The target was a DUF3168 domain-containing protein.

Target sequence: MLLSEVREYLKTKIECPQWYIGKIDATKEQCIGIYSIRGPRNHIALGGLENTSYSTKAISILVHWGKNANIAEQKAQEVFNVLFGQDAVIGGKRVIDFKMITTEPIGVGTDKNNIYEYVIEVNIIHER

Starting nanobody, numbered sequentially along its chain: QVQLQESGGGLVQAGGSLRLSCAASRSILLFFNMNWYRQPPGMQRELVATISRDGDTNYADSVKGRFTISRDRARNTVYLQMNSLKPEDTGVYYCNAESDTDWFGGEDQYWGQGTQVTVSS

Modelled complex:
């Protein structure tokens, strides 16, 4: 599963002026960055290779969202909510589960431009 | 539970190079300010290099031009490239993540266990 496929899925659910892969442009007042991280090793399902059915894509999402703390938190919660407990198809693969590693969006303060930032960690368990 | 783990230390001759790595068990730590400290034998721990959450870098005067800090959020890793090493660079090198705000119960800093660097003359 590619980060670009995750981005395209999120774009269908979330209004955001600018999306980034593996970075952000911090001069934007509102943007979302998506980062690949190390996840668990792939699991072979019981019943052998023909029934090996899922992989994990581990990601972090950085929500960089303006100078109002409440608006930024609400946006971060919106992003969390389009994952947690939701059914999805990403890159033509069925998502089995969004395993939220963070139980809520985590505020990491403001950057040098006083823009509020939140981080969401999730493992996307999906069909191969 | 280890949150930050340093590696890449060892014994090296003066004038040599080492690259230290700091692996984070949680990717969120790479969105904090990240620092390298060192503790020379019998001395207090001292700041060596910083990389802010925004990518701004700063160095101790003793290492400017020789050391480079970098961060790879996609690999959950912070690096310290150490060139032109001197015996005075000998010590235990620690990785540190520093939060500007409360999160997850109020921890402000995270420390690795350290990696030994020994520079022989």
């Amino acid at each position: 599963m590619l980060l670009s496929e995750v981005r395209e899925y999120l774009k269908t659910k979330i209004e955001c002026p600018q999306w980034y892969i593996g970075k952000i442009d911090a001069t934007k007042e509102q943007c979302i960055g998506i980062y690949s991280i190390r996840g668990p090793r792939n699991h072979i399902a019981l019943g052998g290779l023909e029934n090996t059915s899922y992989s994990t894509k581990a990601i972090s999402i950085l929500v960089h969202w303006g100078k109002n703390a409440n608006i930024a938190e609400q946006k971060a919660q919106e992003v969390f909510n389009v994952l947690f407990g939701q059914d999805a198809v990403i890159g033509g693969k069925r998502v089995i589960d969004f395993k939220m590693i963070t139980t809520e969006p985590i505020g990491v303060g403001t950057d040098k431009n006083n823009i509020y930032e939140y981080v969401i960690e999730v493992n996307i368990i999906h069909e191969r | 539970q280890v949150q930050l783990q340093e590696s890449g230390g060892g014994l090296v001759q003066a004038g040599g190079s080492l690259r230290l790595s700091c692996a984070a068990s949680r990717s969120i730590l790479l969105f904090f300010n990240m620092n390298w400290y060192r503790q020379p034998p019998g001395m207090q721990r001292e700041l060596v290099a910083t990389i802010s959450r925004d990518g701004d870098t700063n160095y101790a005067d003793s290492v400017k031009g020789r050391f480079t800090i970098s961060r790879d959020r996609a690999r959950n890793t912070v690096y310290l490239q150490m060139n032109s090493l001197k015996p005075e660079d000998t010590g235990v090198y620690y990785c540190n993540a520093e939060s500007d705000t409360d999160w997850f119960g109020g921890e402000d800093q995270y420390w690795g266990q350290g990696t030994q660097v020994t520079v022989s003359s």

All structures and changes in binding were predicted by computation, and none was confirmed by measurement.

## Trial 1: positions 101 and 104

With valine in place of Thr101 and tyrosine in place of Phe104, both in CDR3, the predicted interaction with the target benefited. The starting design had no reliable docked position, but now Val101 lay against target Val108 and Tyr104 against target Glu104. Exchanging a hydroxyl for a methyl plausibly suited the nonpolar Val108, although neither substitution was tested alone. Both were carried forward.

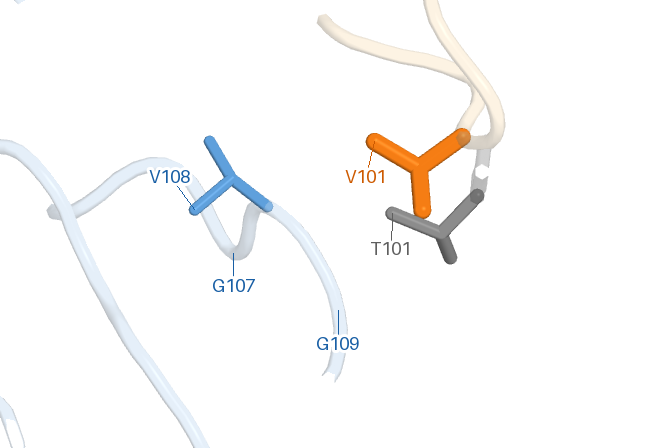
Valine in place of Thr101 near target Gly107, Val108 and Gly109, with the old side chain gray, the new one orange and target residues blue. Throughout, dashed lines are the polar contacts of just the one model drawn; the discussion ignores those that don't recur across predictions.

## Trial 2: positions 27, 31 and 104

All told, a variant with glycine in place of Ser27, leucine in place of Phe31 and tryptophan in place of Tyr104 was predicted to bind far more weakly. It could not be placed with confidence and was discarded. In CDR1, Ser27 had touched target Ile37 and hydrogen-bonded to Ser60 and Glu121, while Phe31 had rested on target Tyr35, Leu62 and Val119. Any of the three substitutions might have been responsible.

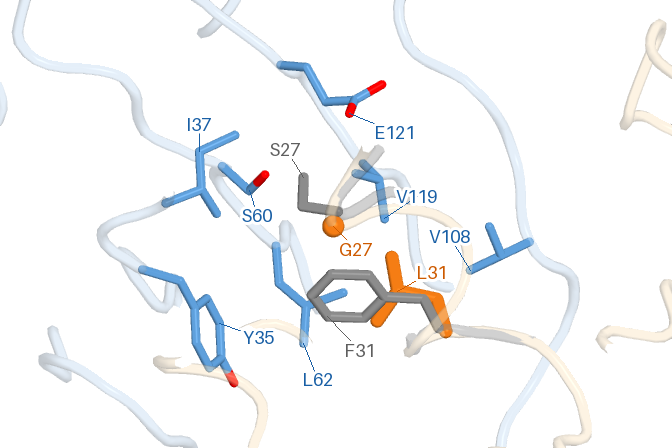
Glycine in place of Ser27 and leucine in place of Phe31, laid onto the earlier pose near target Tyr35, Ile37, Ser60, Leu62, Val119 and Glu121.

## Trial 3: position 32

With tyrosine in place of Phe32 in CDR1, modelled engagement of the target waned sharply. Phe32 had leaned on target Val108, whereas the variant found no dependable pose. The only addition was a hydroxyl, which may have lacked room or a hydrogen-bonding partner. Phenylalanine stayed.

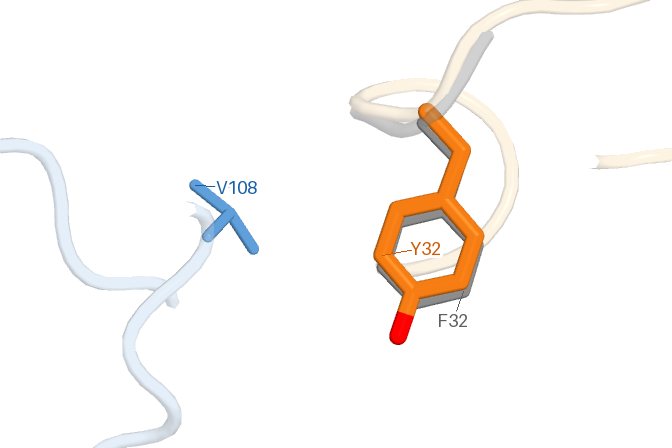
Tyrosine in place of Phe32, beside target Val108.

## Trial 4: position 28

Phenylalanine in place of Ile28 in CDR1 gave a strongly positive computed outcome against the best design so far. Both residues touched target Ile106, Val119 and Glu121, with a backbone hydrogen bond to Glu121, so the broader ring probably covered the same largely nonpolar patch more fully.

Elsewhere, Phe31 reached target Ser60, Arg53 met target Asp111, and framework Ala74 formed a backbone hydrogen bond with target Arg38. Arg53 and Val101 lost touch with target Val108. The substitution was kept.

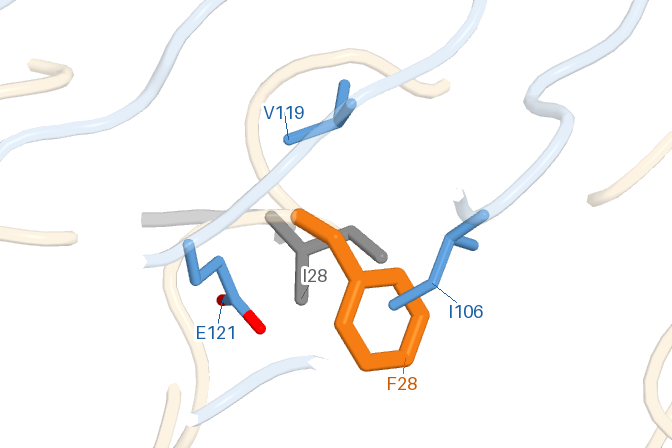
Phenylalanine in place of Ile28, beside target Ile106, Val119 and Glu121.

## Trial 5: position 103

With arginine in place of Trp103 in CDR3, the predicted association improved. Tryptophan had lain over target Gly107 and Gly109, while arginine made no lasting contact, so the contacts did not explain the gain. A charged side chain may simply have been better suited to facing water. Arg103 was carried forward.

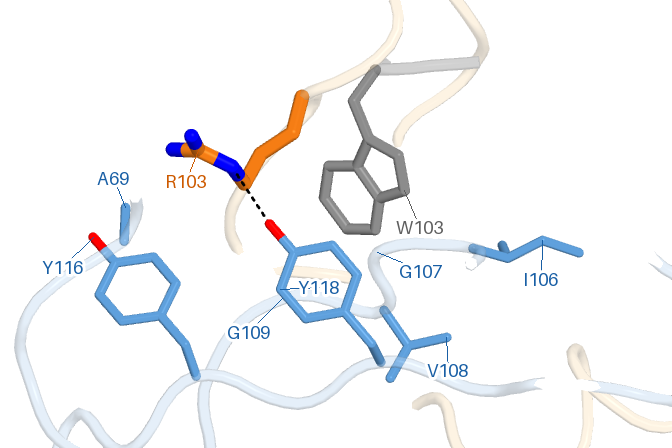
Arginine in place of Trp103, near target Gly107, Val108 and Gly109.

## Trial 6: positions 32, 56 and 104

With methionine in place of Phe32, glutamate in place of Asp56 and asparagine in place of Tyr104, the modelled interaction benefited. Flexible, nonpolar Met32 preserved the contact with target Val108. In CDR2, Glu56 kept the salt bridge to target Lys112 and, being one carbon longer, also rested against that lysine. Tyr104 no longer had a steady partner, and Asn104 found none.

Phe28 also reached target Val108, while Ser27 traded its side-chain hydrogen bond to target Glu121 for close packing. No single substitution could be credited, and all three were kept.

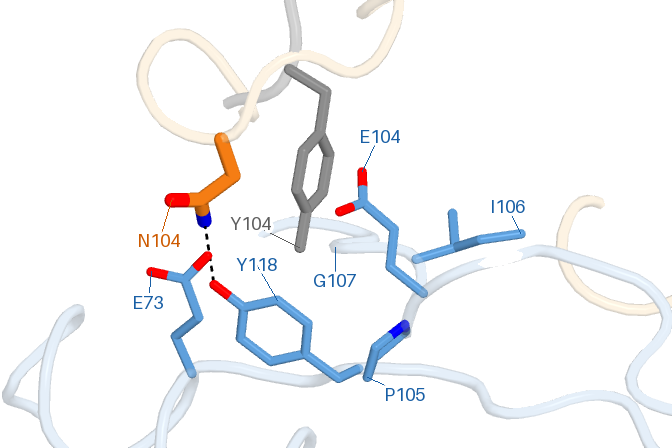
Asparagine in place of Tyr104, near target Glu73, Glu104 and Tyr118.

## Trial 7: position 26

A variant with serine in place of Arg26 in CDR1 was predicted to bind more weakly. Arginine had touched target Ile101 and formed a salt bridge with Glu121, which the short, neutral serine only grazed. Ser27 regained its hydrogen bond to that glutamate, but both Ser27 and Phe28 stopped resting against it, and Phe28 lost its backbone bond there. The charge pair therefore seemed to help seat the loop, and Arg26 stayed.

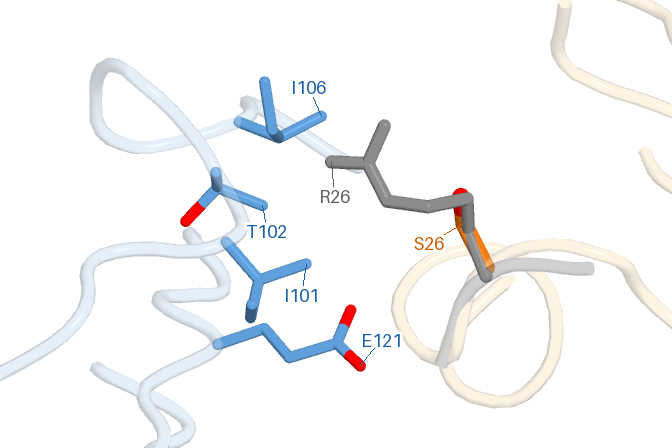
Serine in place of Arg26, near target Ile101 and Glu121.

## Trial 8: position 104

With valine in place of Asn104, predicted engagement persisted essentially unchanged. Neither side chain held on to the target, which probably explained why polar and nonpolar residues served equally. Neighboring Arg103 gained a contact with target Gly107 to no evident benefit. Asn104 was retained.

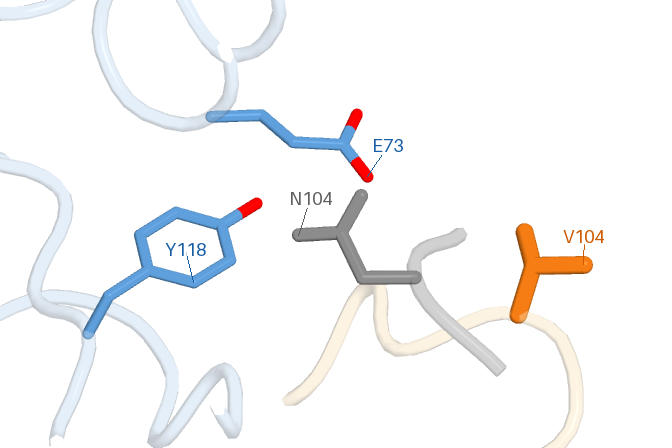
Valine in place of Asn104, near target Glu73 and Tyr118.

## Trial 9: position 27

For glycine in place of Ser27, the computed outcome was about flat. Glycine kept the backbone hydrogen bond to target Glu121 but gave up the packing against Ile37 and Glu121 and the hydrogen bond to Ser60. Phe28 also lost its backbone bond to target Glu121. The serine side chain thus appeared dispensable, casting suspicion on the other substitutions of trial 2, although the surrounding design had since changed. Glycine was not adopted.

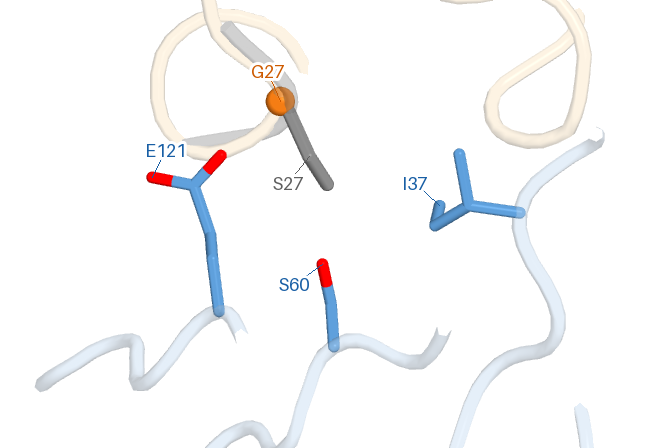
Glycine in place of Ser27, near target Ile37, Ser60 and Glu121.

## Trial 10: positions 28 and 31

With isoleucine in place of Phe28 and leucine in place of Phe31, the predicted association deteriorated greatly, and no credible pose remained. Together the rings had covered target Tyr35, Ser60, Leu62, Ile106, Val108, Val119 and Glu121. Smaller, branched side chains probably could not span this stretch of strands, despite being hydrophobic. Neither was kept.

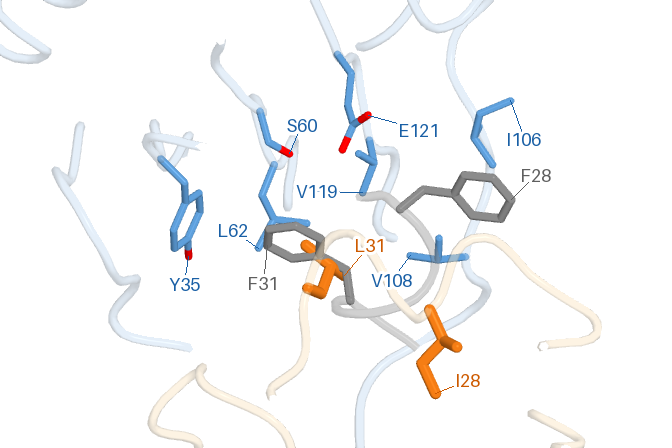
Isoleucine in place of Phe28 and leucine in place of Phe31, near target Tyr35, Leu62, Ile106, Val108 and Val119.

## Trial 11: position 28

With only isoleucine in place of Phe28, the modelled interaction suffered badly. Isoleucine still touched target Ile106, Val108 and Val119 and kept the backbone bond to Glu121, but no longer lay against that glutamate. Asp100 lost its hydrogen bonds to target Thr110, while Ser27 and Asp54 gained bonds to target Glu121 and the Lys112 backbone, respectively. As in trial 4, how well the residue filled the site seemed to matter more than which partners it touched. Phe28 stayed.

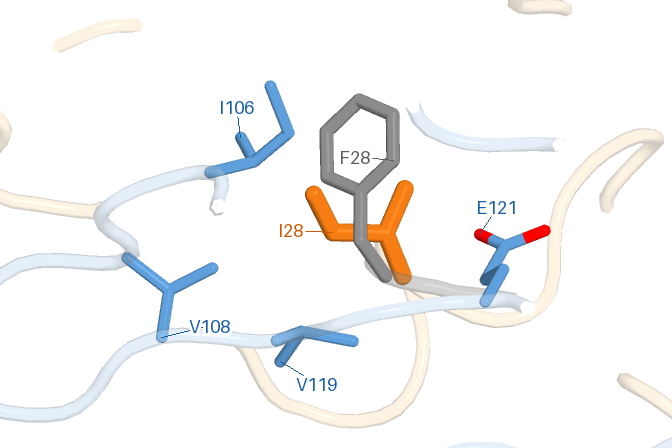
Isoleucine in place of Phe28, beside target Ile106, Val108, Val119 and Glu121.

## Trial 12: positions 31, 54 and 56

A variant with leucine in place of Phe31, glutamate in place of Asp54 and isoleucine in place of Glu56 was predicted to bind far more weakly. It had no trustworthy pose and was set aside. The substitutions removed the ring beside target Tyr35 and Leu62, lengthened an acid already near the like-charged target Asp111, and deleted the charge that paired with target Lys112. Every Leu31 variant had lost its pose, but each carried other changes, so the blame remained uncertain.

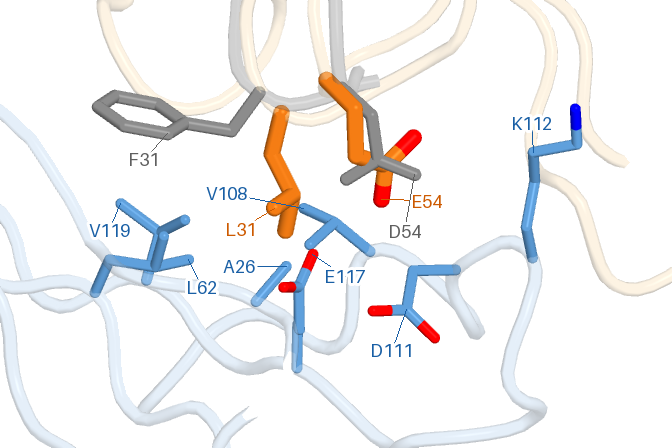
Leucine in place of Phe31 and glutamate in place of Asp54, laid onto the earlier pose near target Leu62, Asp111, Lys112 and Val119.

## Trial 13: position 100

With tyrosine in place of Asp100 in CDR3, computed engagement stayed about the same. Aspartate had hydrogen-bonded to both the side chain and backbone of target Thr110. Tyrosine bonded to that threonine through its own backbone, and Val101 gained a contact with target Tyr116. One arrangement apparently compensated for the other, and Asp100 was retained.

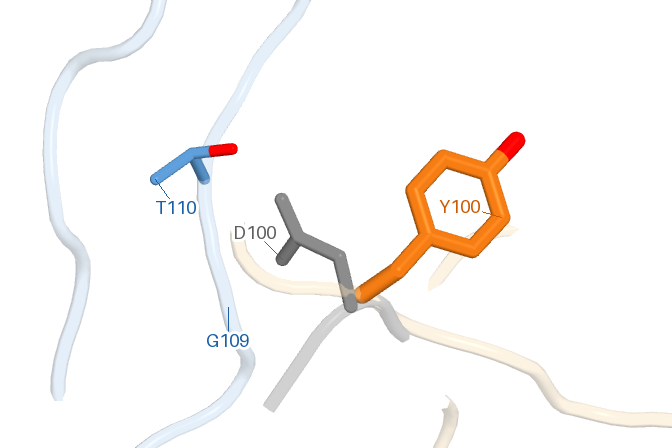
Tyrosine in place of Asp100, near target Gly109 and Thr110.

## Trial 14: position 27

Arginine in place of Ser27 gave a strongly negative computed outcome. Serine had sat among target Ile37, Ser60 and Glu121, whereas the variant could not be reliably docked. Since glycine was tolerated, arginine was probably too bulky, despite the attractive charge of the nearby glutamate. Ser27 stayed.

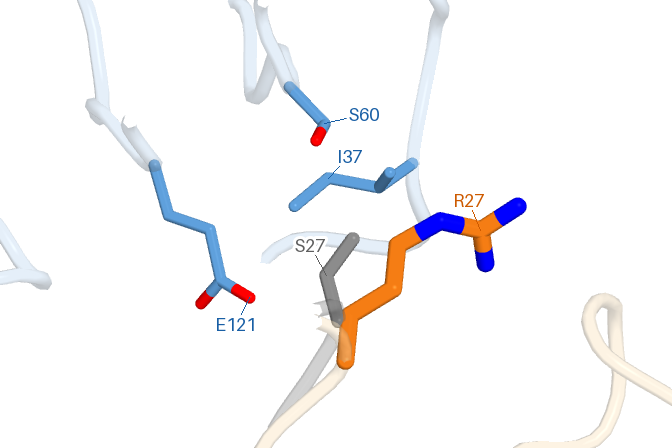
Arginine in place of Ser27, near target Ile37, Ser60 and Glu121.

## Trial 15: position 31

With proline in place of Phe31, the predicted association deteriorated severely, leaving no convincing pose. Proline removed the aromatic surface that had met target Tyr35, Ser60, Leu62 and Val119. It also restricts the backbone and lacks an amide hydrogen, so loop distortion may have contributed. Phe31 stayed.

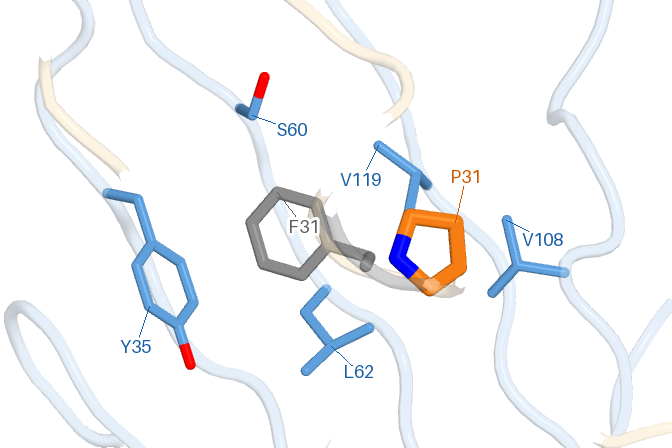
Proline in place of Phe31, laid onto the earlier pose near target Tyr35, Ser60, Leu62 and Val119.

## The resulting design

The best design overall came from trial 6, carrying Phe28, Met32, Glu56, Val101, Arg103 and Asn104. It had a confidently modelled interface and was predicted to bind far better than the starting nanobody.

Final sequence: QVQLQESGGGLVQAGGSLRLSCAASRSFLLFMNMNWYRQPPGMQRELVATISRDGETNYADSVKGRFTISRDRARNTVYLQMNSLKPEDTGVYYCNAESDVDRNGGEDQYWGQGTQVTVSS

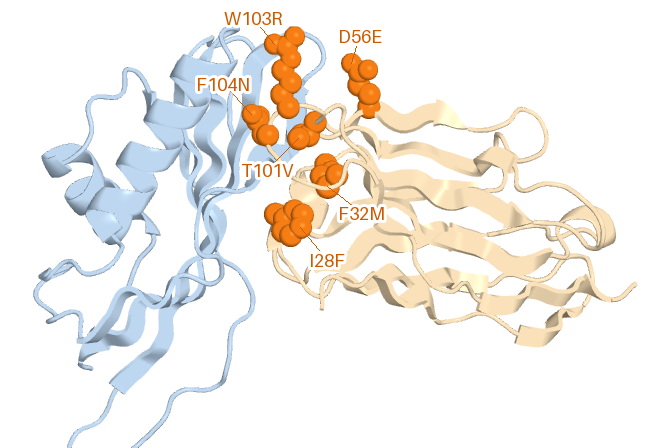
The final complex, with the target pale blue, the binder pale orange and side chains differing from the start as orange spheres.

## What the predictions favored

The predictions favored broad aromatic side chains in CDR1 over the target's strands: Phe28 against Ile106, Val108 and Val119, and Phe31 against Tyr35, Leu62 and Val119. They also favored a small residue at binder position 27 and a nonpolar one, methionine or phenylalanine, at 32 beside target Val108.

Complementary charges completed the modelled interface. Binder Arg26 paired with target Glu121, Glu56 with Lys112, and Arg53 with Glu117, though only Arg26 was tested alone. In CDR3, Val101 met target Val108, position 100 bonded to target Thr110 as either aspartate or tyrosine, and positions 103 and 104 needed no steady contact.

The substitutions to avoid, by these predictions, were serine at binder position 26, arginine at 27, isoleucine at 28, proline and probably leucine at 31, and tyrosine at 32.